Engineer: The target is a bacterial HTH merR-type domain-containing protein: MKLDDLAAATGATVRQIRFLIGEGFVPPPEGGRTYARYGDAHVKAIRRFQRLKDLGFPNAAIRLLLDAREGVPVPVVEGVTLVIAPELLGSDAAVDQIVERTEARLRSALSSGAPKPRRRAAAGGAG

The starting minibinder is: SQEKIREFEGIMEEFEGMSLEEKGKSLEKKFNKGQELLKLVEESGDKEAFAELSLKFHIFLVAFDRLLDALDAADQ

The two are predicted to dock like this:
């Protein structure tokens, strides 16, 4: 939809929508300035902002809620940090699967450059 | 720094017990207090405590965002 359609669908003015995009509360349109297109994601973002304003949230608090959707760094050891999507925090869904896959990926990555008996065995097997 | 983490945990428990309207009105105040506690722990140099408190702060924000999703769905 075009910008005027987005304004009509949400009740926001064009000026308000441009402010929200410029401040990062609403994603930018597809197609750039000449062919700007908006979709359901833009409608939802504007309506969420409006609801939060109606509940009394200042813009700073709304920005923090949006930033919390990024990723949370969780240090494991020196030099190793996991980044976890916030929607997974506090959920029991897939915890065991995530842990198993994380262990396997870390084990593989940490073993790739390490000196180990495999090099000695490969040297001995060159025959 | 564990004392600051425990203080924030008390804030989270208080928040959880609030109605949605009370939660909305208190979010900025509790956010500001959480940021103050994070700054104090960061200034202490305790990187593990800072990471732990930052995680709890993000859980607080995510839980609130999820509550808003539920309220939006209930209004349909």
């Amino acid at each position: 939809m075009k910008l005027d359609d987005l304004a009509a669908a949400t009740g926001a003015t064009v000026r308000q929508i441009r402010f929200l995009i410029g401040e990062g509360f609403v994603p930018p349109p597809e197609g750039g300035r000449t062919y700007a297109r908006y979709g359901d994601a833009h409608v939802k973002a504007i309506r969420r902002f409006q609801r939060l304003k109606d509940l009394g949230f200042p813009n700073a608090a709304i920005r923090l809620l949006l930033d919390a959707r990024e990723g949370v760094p969780v240090p494991v050891v020196e030099g190793v940090t996991l980044v976890i999507a916030p929607e997974l925090l506090g959920s029991d869904a897939a915890v065991d699967q995530i842990v198993e896959r994380t262990e396997a990926r870390l084990r593989s990555a940490l073993s790739s450059g390490a000196p180990k008996p495999r090099r000695r065995a490969a040297a001995g097997g060159a025959g | 720094s564990q004392e600051k983490i425990r203080e924030f945990e008390g804030i989270m428990e208080e928040f959880e017990g609030m109605s949605l309207e009370e939660k909305g009105k208190s979010l900025e105040k509790k956010f500001n207090k959480g940021q103050e506690l994070l700054k104090l722990v960061e200034e202490s140099g305790d990187k593990e405590a800072f990471a732990e408190l930052s995680l709890k702060f993000h859980i607080f924000l995510v839980a609130f965002d999820r509550l808003l999703d539920a309220l939006d769905a209930a209004d349909q």

Analyst: All structures and binding effects here are computed estimates that experiments would have to confirm.

Engineer: Does the binder swap R66N improve or worsen binding?

Analyst: Neither; it looks neutral in the prediction. R66 hydrogen-bonds to the backbone of target E87 and L89, while asparagine makes no lasting contact, so those bonds seem dispensable.

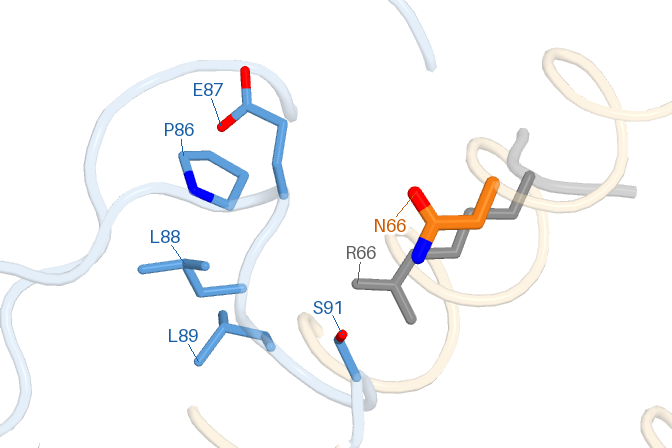
R66N near target P86, E87 and L89, with the old side chain gray, the new one orange and target residues blue. Only one of the repeated predictions is pictured each time, with dashes for its possible hydrogen bonds; the text counts only contacts that most of the models share.

Engineer: Is G17N bad news for binding?

Analyst: It's predicted to be neither good nor bad. Neither residue engages the target from this spot in the binder's first helix. Binder E28 picks up a contact with target G56, to no evident benefit.

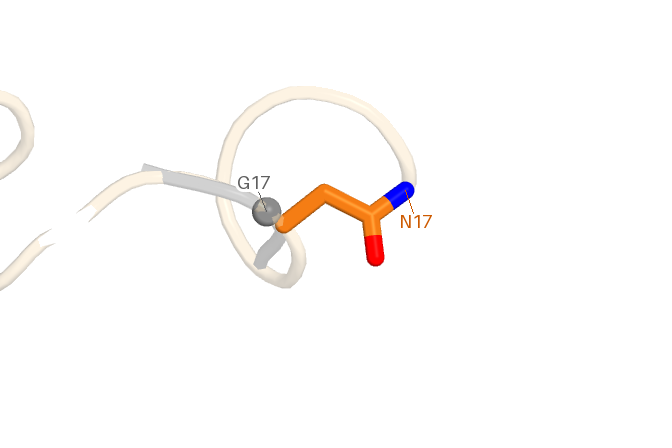
G17N, with the old binder laid onto the new pose and no target residue near enough to draw.

Engineer: What does L68D do to affinity?

Analyst: It lowers predicted affinity. L68, in the binder's third helix, rests against target L52, and the aspartate design has no reliable pose. A charge probably suits that hydrophobic contact poorly.

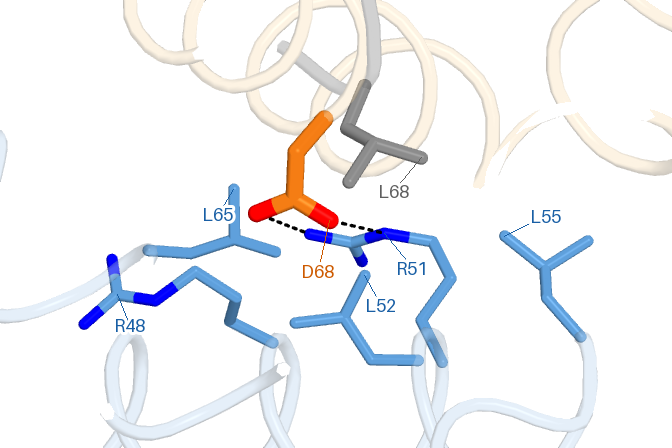
L68D amid target R48, R51, L52, L55 and L65.

Engineer: Can you tell me whether K25H improves or worsens binding?

Analyst: Neither, by the prediction. This second-helix position has no stable target contact before or after. Binder E28 again meets target G56, and the starting design remains the baseline.

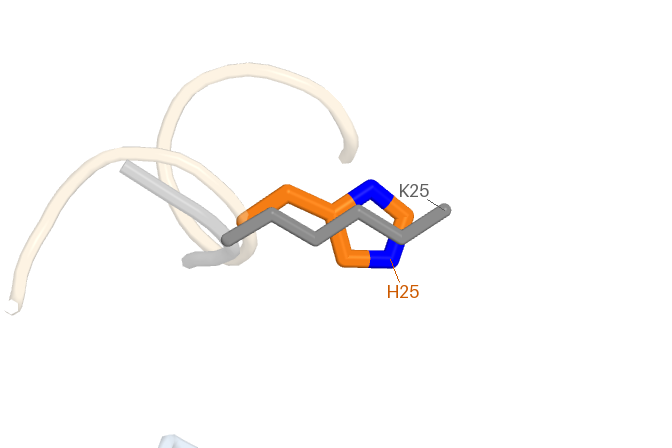
K25H, with the old binder overlaid on the new pose and no target residue within drawing range.

Engineer: Is L61S bad for binding?

Analyst: Yes, predicted binding is far worse. L61, in the binder's third helix, nestles against target L64, L65 and A68. Serine is likely too small and polar to cover that hydrophobic patch, and the design cannot be placed with confidence.

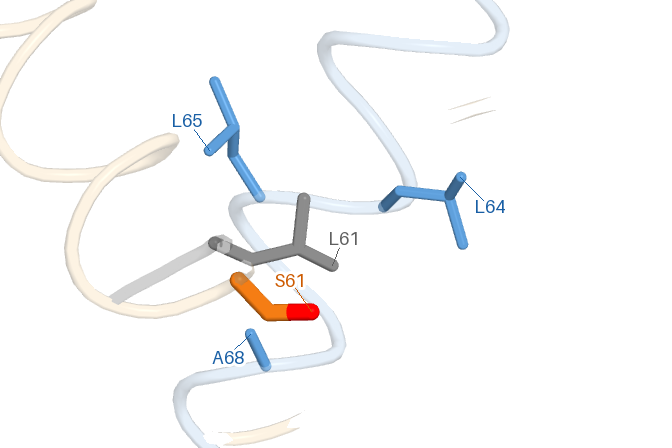
L61S laid onto the earlier design's pose, beside target L64, L65 and A68.

Engineer: How does E28L affect affinity?

Analyst: It raises predicted affinity greatly, making this design the baseline. In the second helix, glutamate touches target P58, whereas leucine lies against target G56 and F57. Binder H58 also gains contact with target P73. An uncharged side chain may better suit the largely nonpolar loop around target F57.

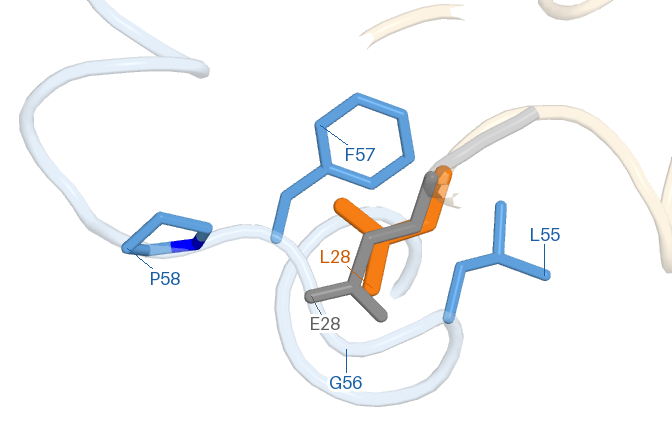
E28L beside target G56, F57 and P58, with the old binder laid onto the new pose.

Engineer: Does D72N help or hurt binding?

Analyst: It hurts predicted binding. D72, in the binder's third helix, forms salt bridges with target R48 and R51. Asparagine is similar in size but uncharged, and manages only a hydrogen bond to R51, which probably explains the loss.

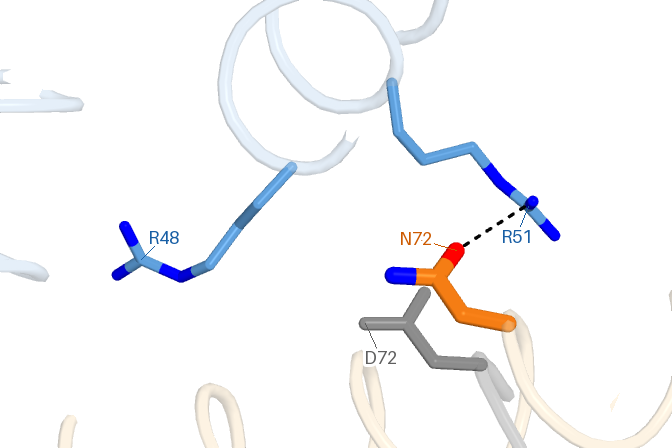
D72N with target R48 and R51.

Engineer: Is D72Y bad news?

Analyst: Yes, binding is expected to weaken. Tyrosine gives up the salt bridges and only grazes target R47 and R51, apparently too little to compensate. The baseline keeps D72.

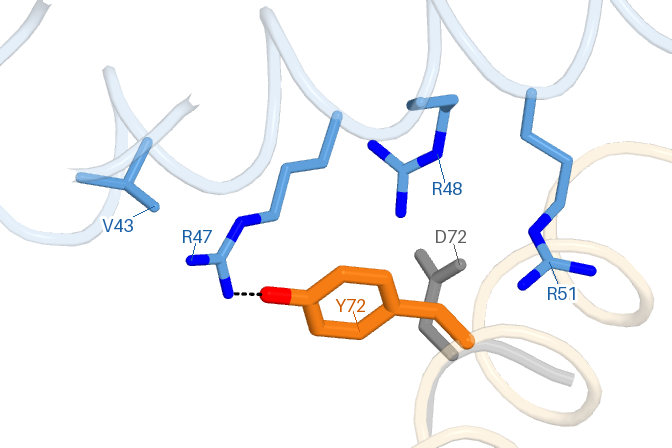
D72Y near target V43, R47, R48 and R51.

Engineer: What does D65N do to affinity?

Analyst: It raises computed affinity and joins E28L in the baseline. This third-helix aspartate forms salt bridges with target R48 and R69. Asparagine instead hydrogen-bonds to the backbone of target L65, leans on that residue and stays against R69.

Nearby, binder D69 gains a salt bridge to target R69, binder V62 reaches target L89, and binder R66 bonds to the backbone of target P86. Together these may outweigh the lost charge pairing.

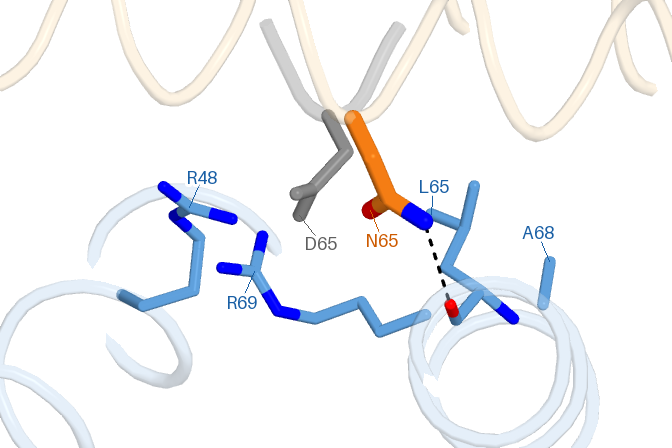
D65N among target R48, L65, A68 and R69.

Engineer: Does F64I improve or worsen binding?

Analyst: It improves modelled binding, so it is carried forward too. Both side chains reach from the third helix to target L65, and binder R66 gains a hydrogen bond to the backbone of target L89. The smaller, branched isoleucine may fit more comfortably, though the contacts don't settle why.

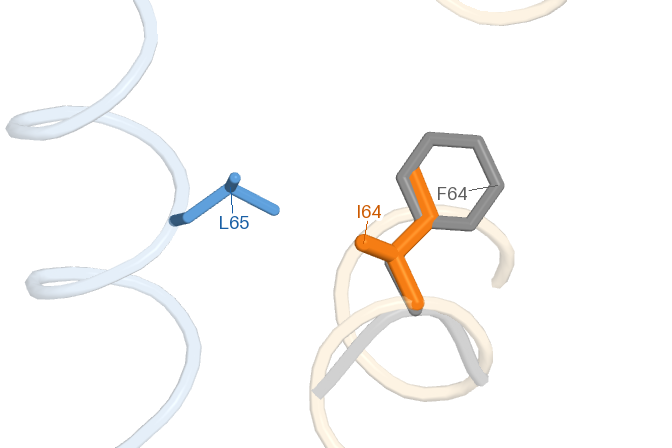
F64I next to target L65.

Engineer: Is L68V bad for binding?

Analyst: No, it's predicted to be neutral, and the baseline stands. Leucine touches target R48 and L52, while valine keeps only R48, to which binder N65 now hydrogen-bonds. Given the aspartate result, nonpolar character seems to matter more here than reach.

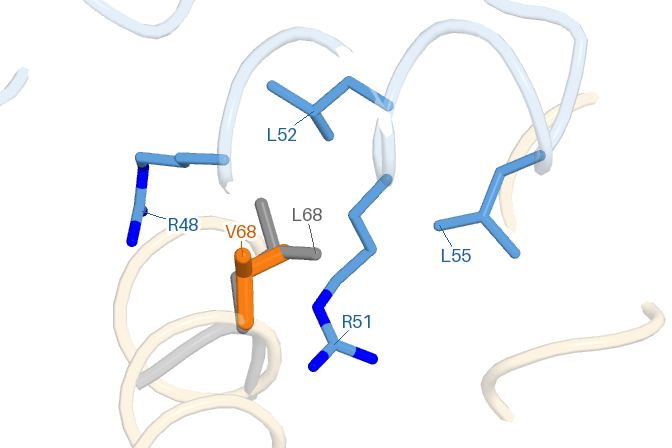
L68V with target R48, R51, L52 and L55.

Engineer: What happens to affinity with N65F?

Analyst: Predicted affinity falls sharply. The ring contacts target L65, L66 and R69 but cannot make asparagine's hydrogen bond to the backbone. Binder L61 also loses target L64, binder V62 loses target L89, and binder R66 loses its bond to target P86. The added bulk probably unseats the helix.

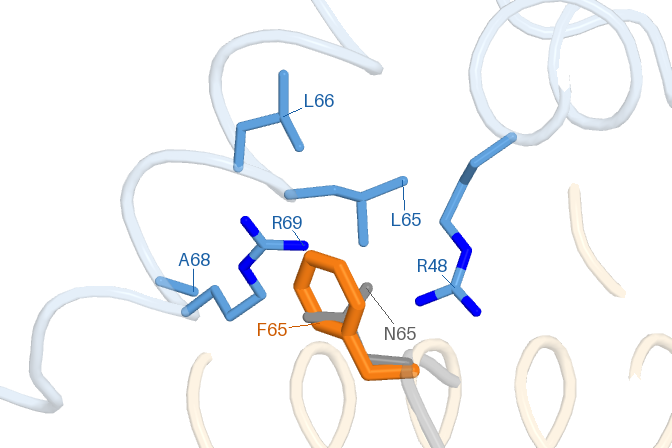
N65F beside target L65, L66 and R69.

Engineer: Does L71R strengthen or weaken binding?

Analyst: Neither, in the prediction. L71, in the binder's third helix, lies against target R51 and hydrogen-bonds to it through its own backbone. Arginine instead puts a positive charge beside that positive residue. The contacts don't explain why this is tolerated.

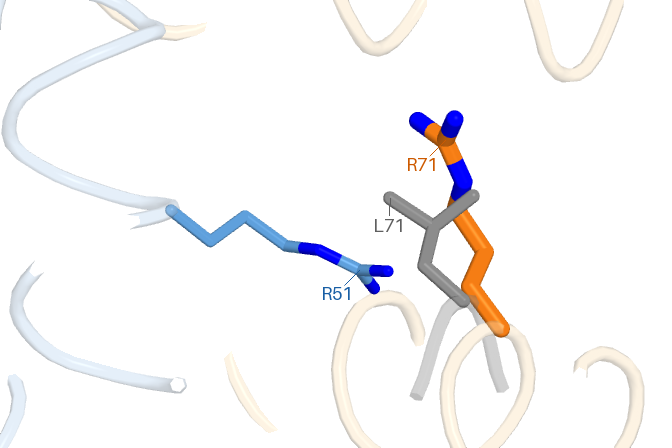
L71R next to target R51.

Engineer: Is L28Q bad news for the binder?

Analyst: No, expected binding is about the same, and the baseline keeps leucine. Glutamine loses target F57 but stays against G56 and hydrogen-bonds to its backbone. The benefit of E28L may therefore owe more to removing the charge than to adding a hydrophobic group.

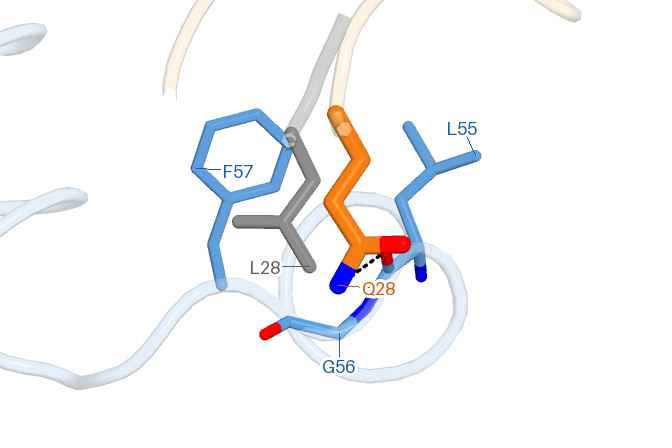
L28Q alongside target L55, G56 and F57.

Engineer: What does L71E do to affinity?

Analyst: Nothing meaningful; predicted affinity holds steady. Glutamate replaces leucine's contacts with a salt bridge to target R51, and the backbone of binder L68 gains a hydrogen bond to target R48. With either charge tolerated, this position seems to have little preference. Leucine stays.

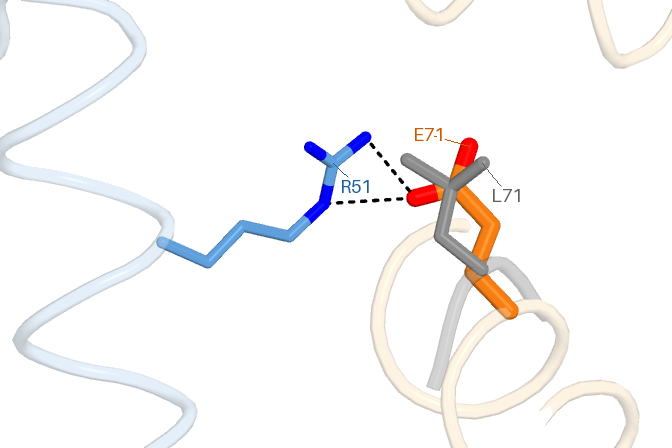
L71E beside target R51.

Engineer: Can you tell me whether D72Q improves or worsens binding?

Analyst: Neither; the modelled effect is neutral, so D72 stays. Glutamine gives up the salt bridges to target R48 and R51, but touches target K44 and hydrogen-bonds to its backbone. Its extra length may allow compensation that asparagine lacks, although D72N and D72Y are judged against an earlier baseline.

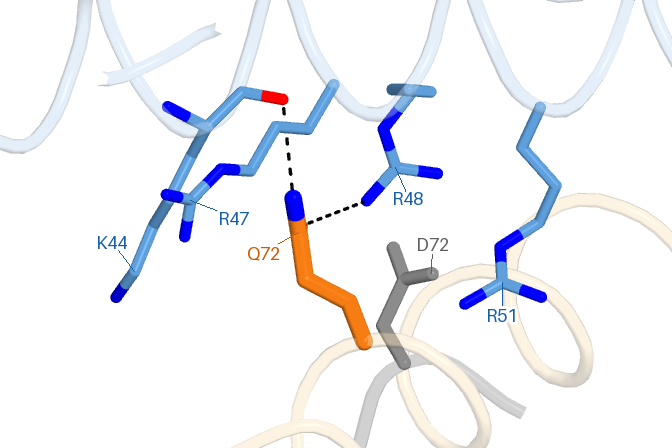
D72Q near target K44, R47, R48 and R51.

Engineer: Is D69Y bad for binding?

Analyst: Yes, predicted binding worsens. D69, in the binder's third helix, forms salt bridges with target R48 and R69, whereas tyrosine merely brushes R48. Binder N65 also stops packing against target L65. A small acidic side chain seems better matched to these arginines.

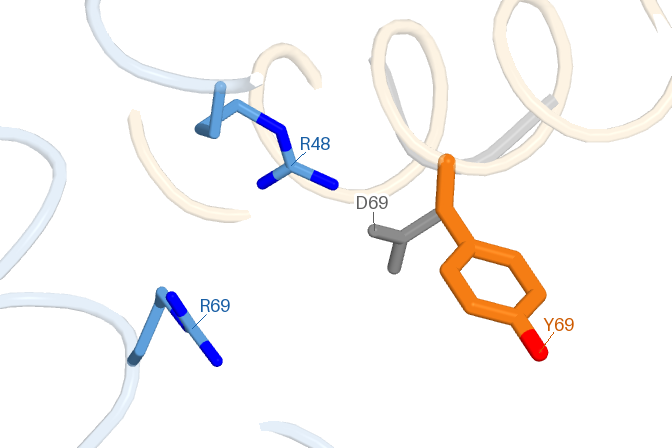
D69Y with target R48 and R69.

Engineer: Which design is best overall?

Analyst: The one carrying E28L, F64I and D65N, which is predicted to bind far better than the start, with a confidently modelled interface: SQEKIREFEGIMEEFEGMSLEEKGKSLLKKFNKGQELLKLVEESGDKEAFAELSLKFHIFLVAINRLLDALDAADQ

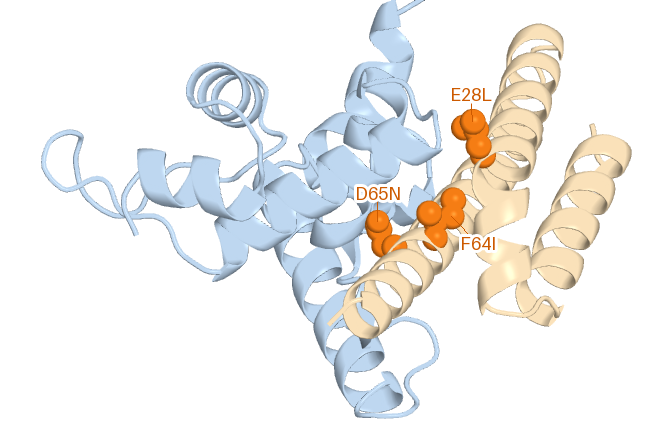
The final complex, with the target pale blue, the binder pale orange and side chains that differ from the start as orange spheres.

Engineer: What does this target want from a binder?

Analyst: The predictions favor a nonpolar face on the binder's third helix: L61 against target L64, L65 and A68, isoleucine over phenylalanine at position 64, and leucine or valine at 68. On the second helix, binder L27 and F31 meet target F57, and position 28 does better with uncharged leucine or glutamine than with glutamate.

Among polar contacts, they favor binder N65 bonding to the target's backbone, binder D69 pairing with target R48 and R69, and binder D72 pairing with target R48 and R51, though glutamine can stand in at 72. Binder positions 17, 25, 66 and 71 tolerate the swaps tried.

They argue most strongly against a small polar residue at binder position 61 or a bulky ring at 65, and also against aspartate at 68, tyrosine at 69, and asparagine or tyrosine at 72.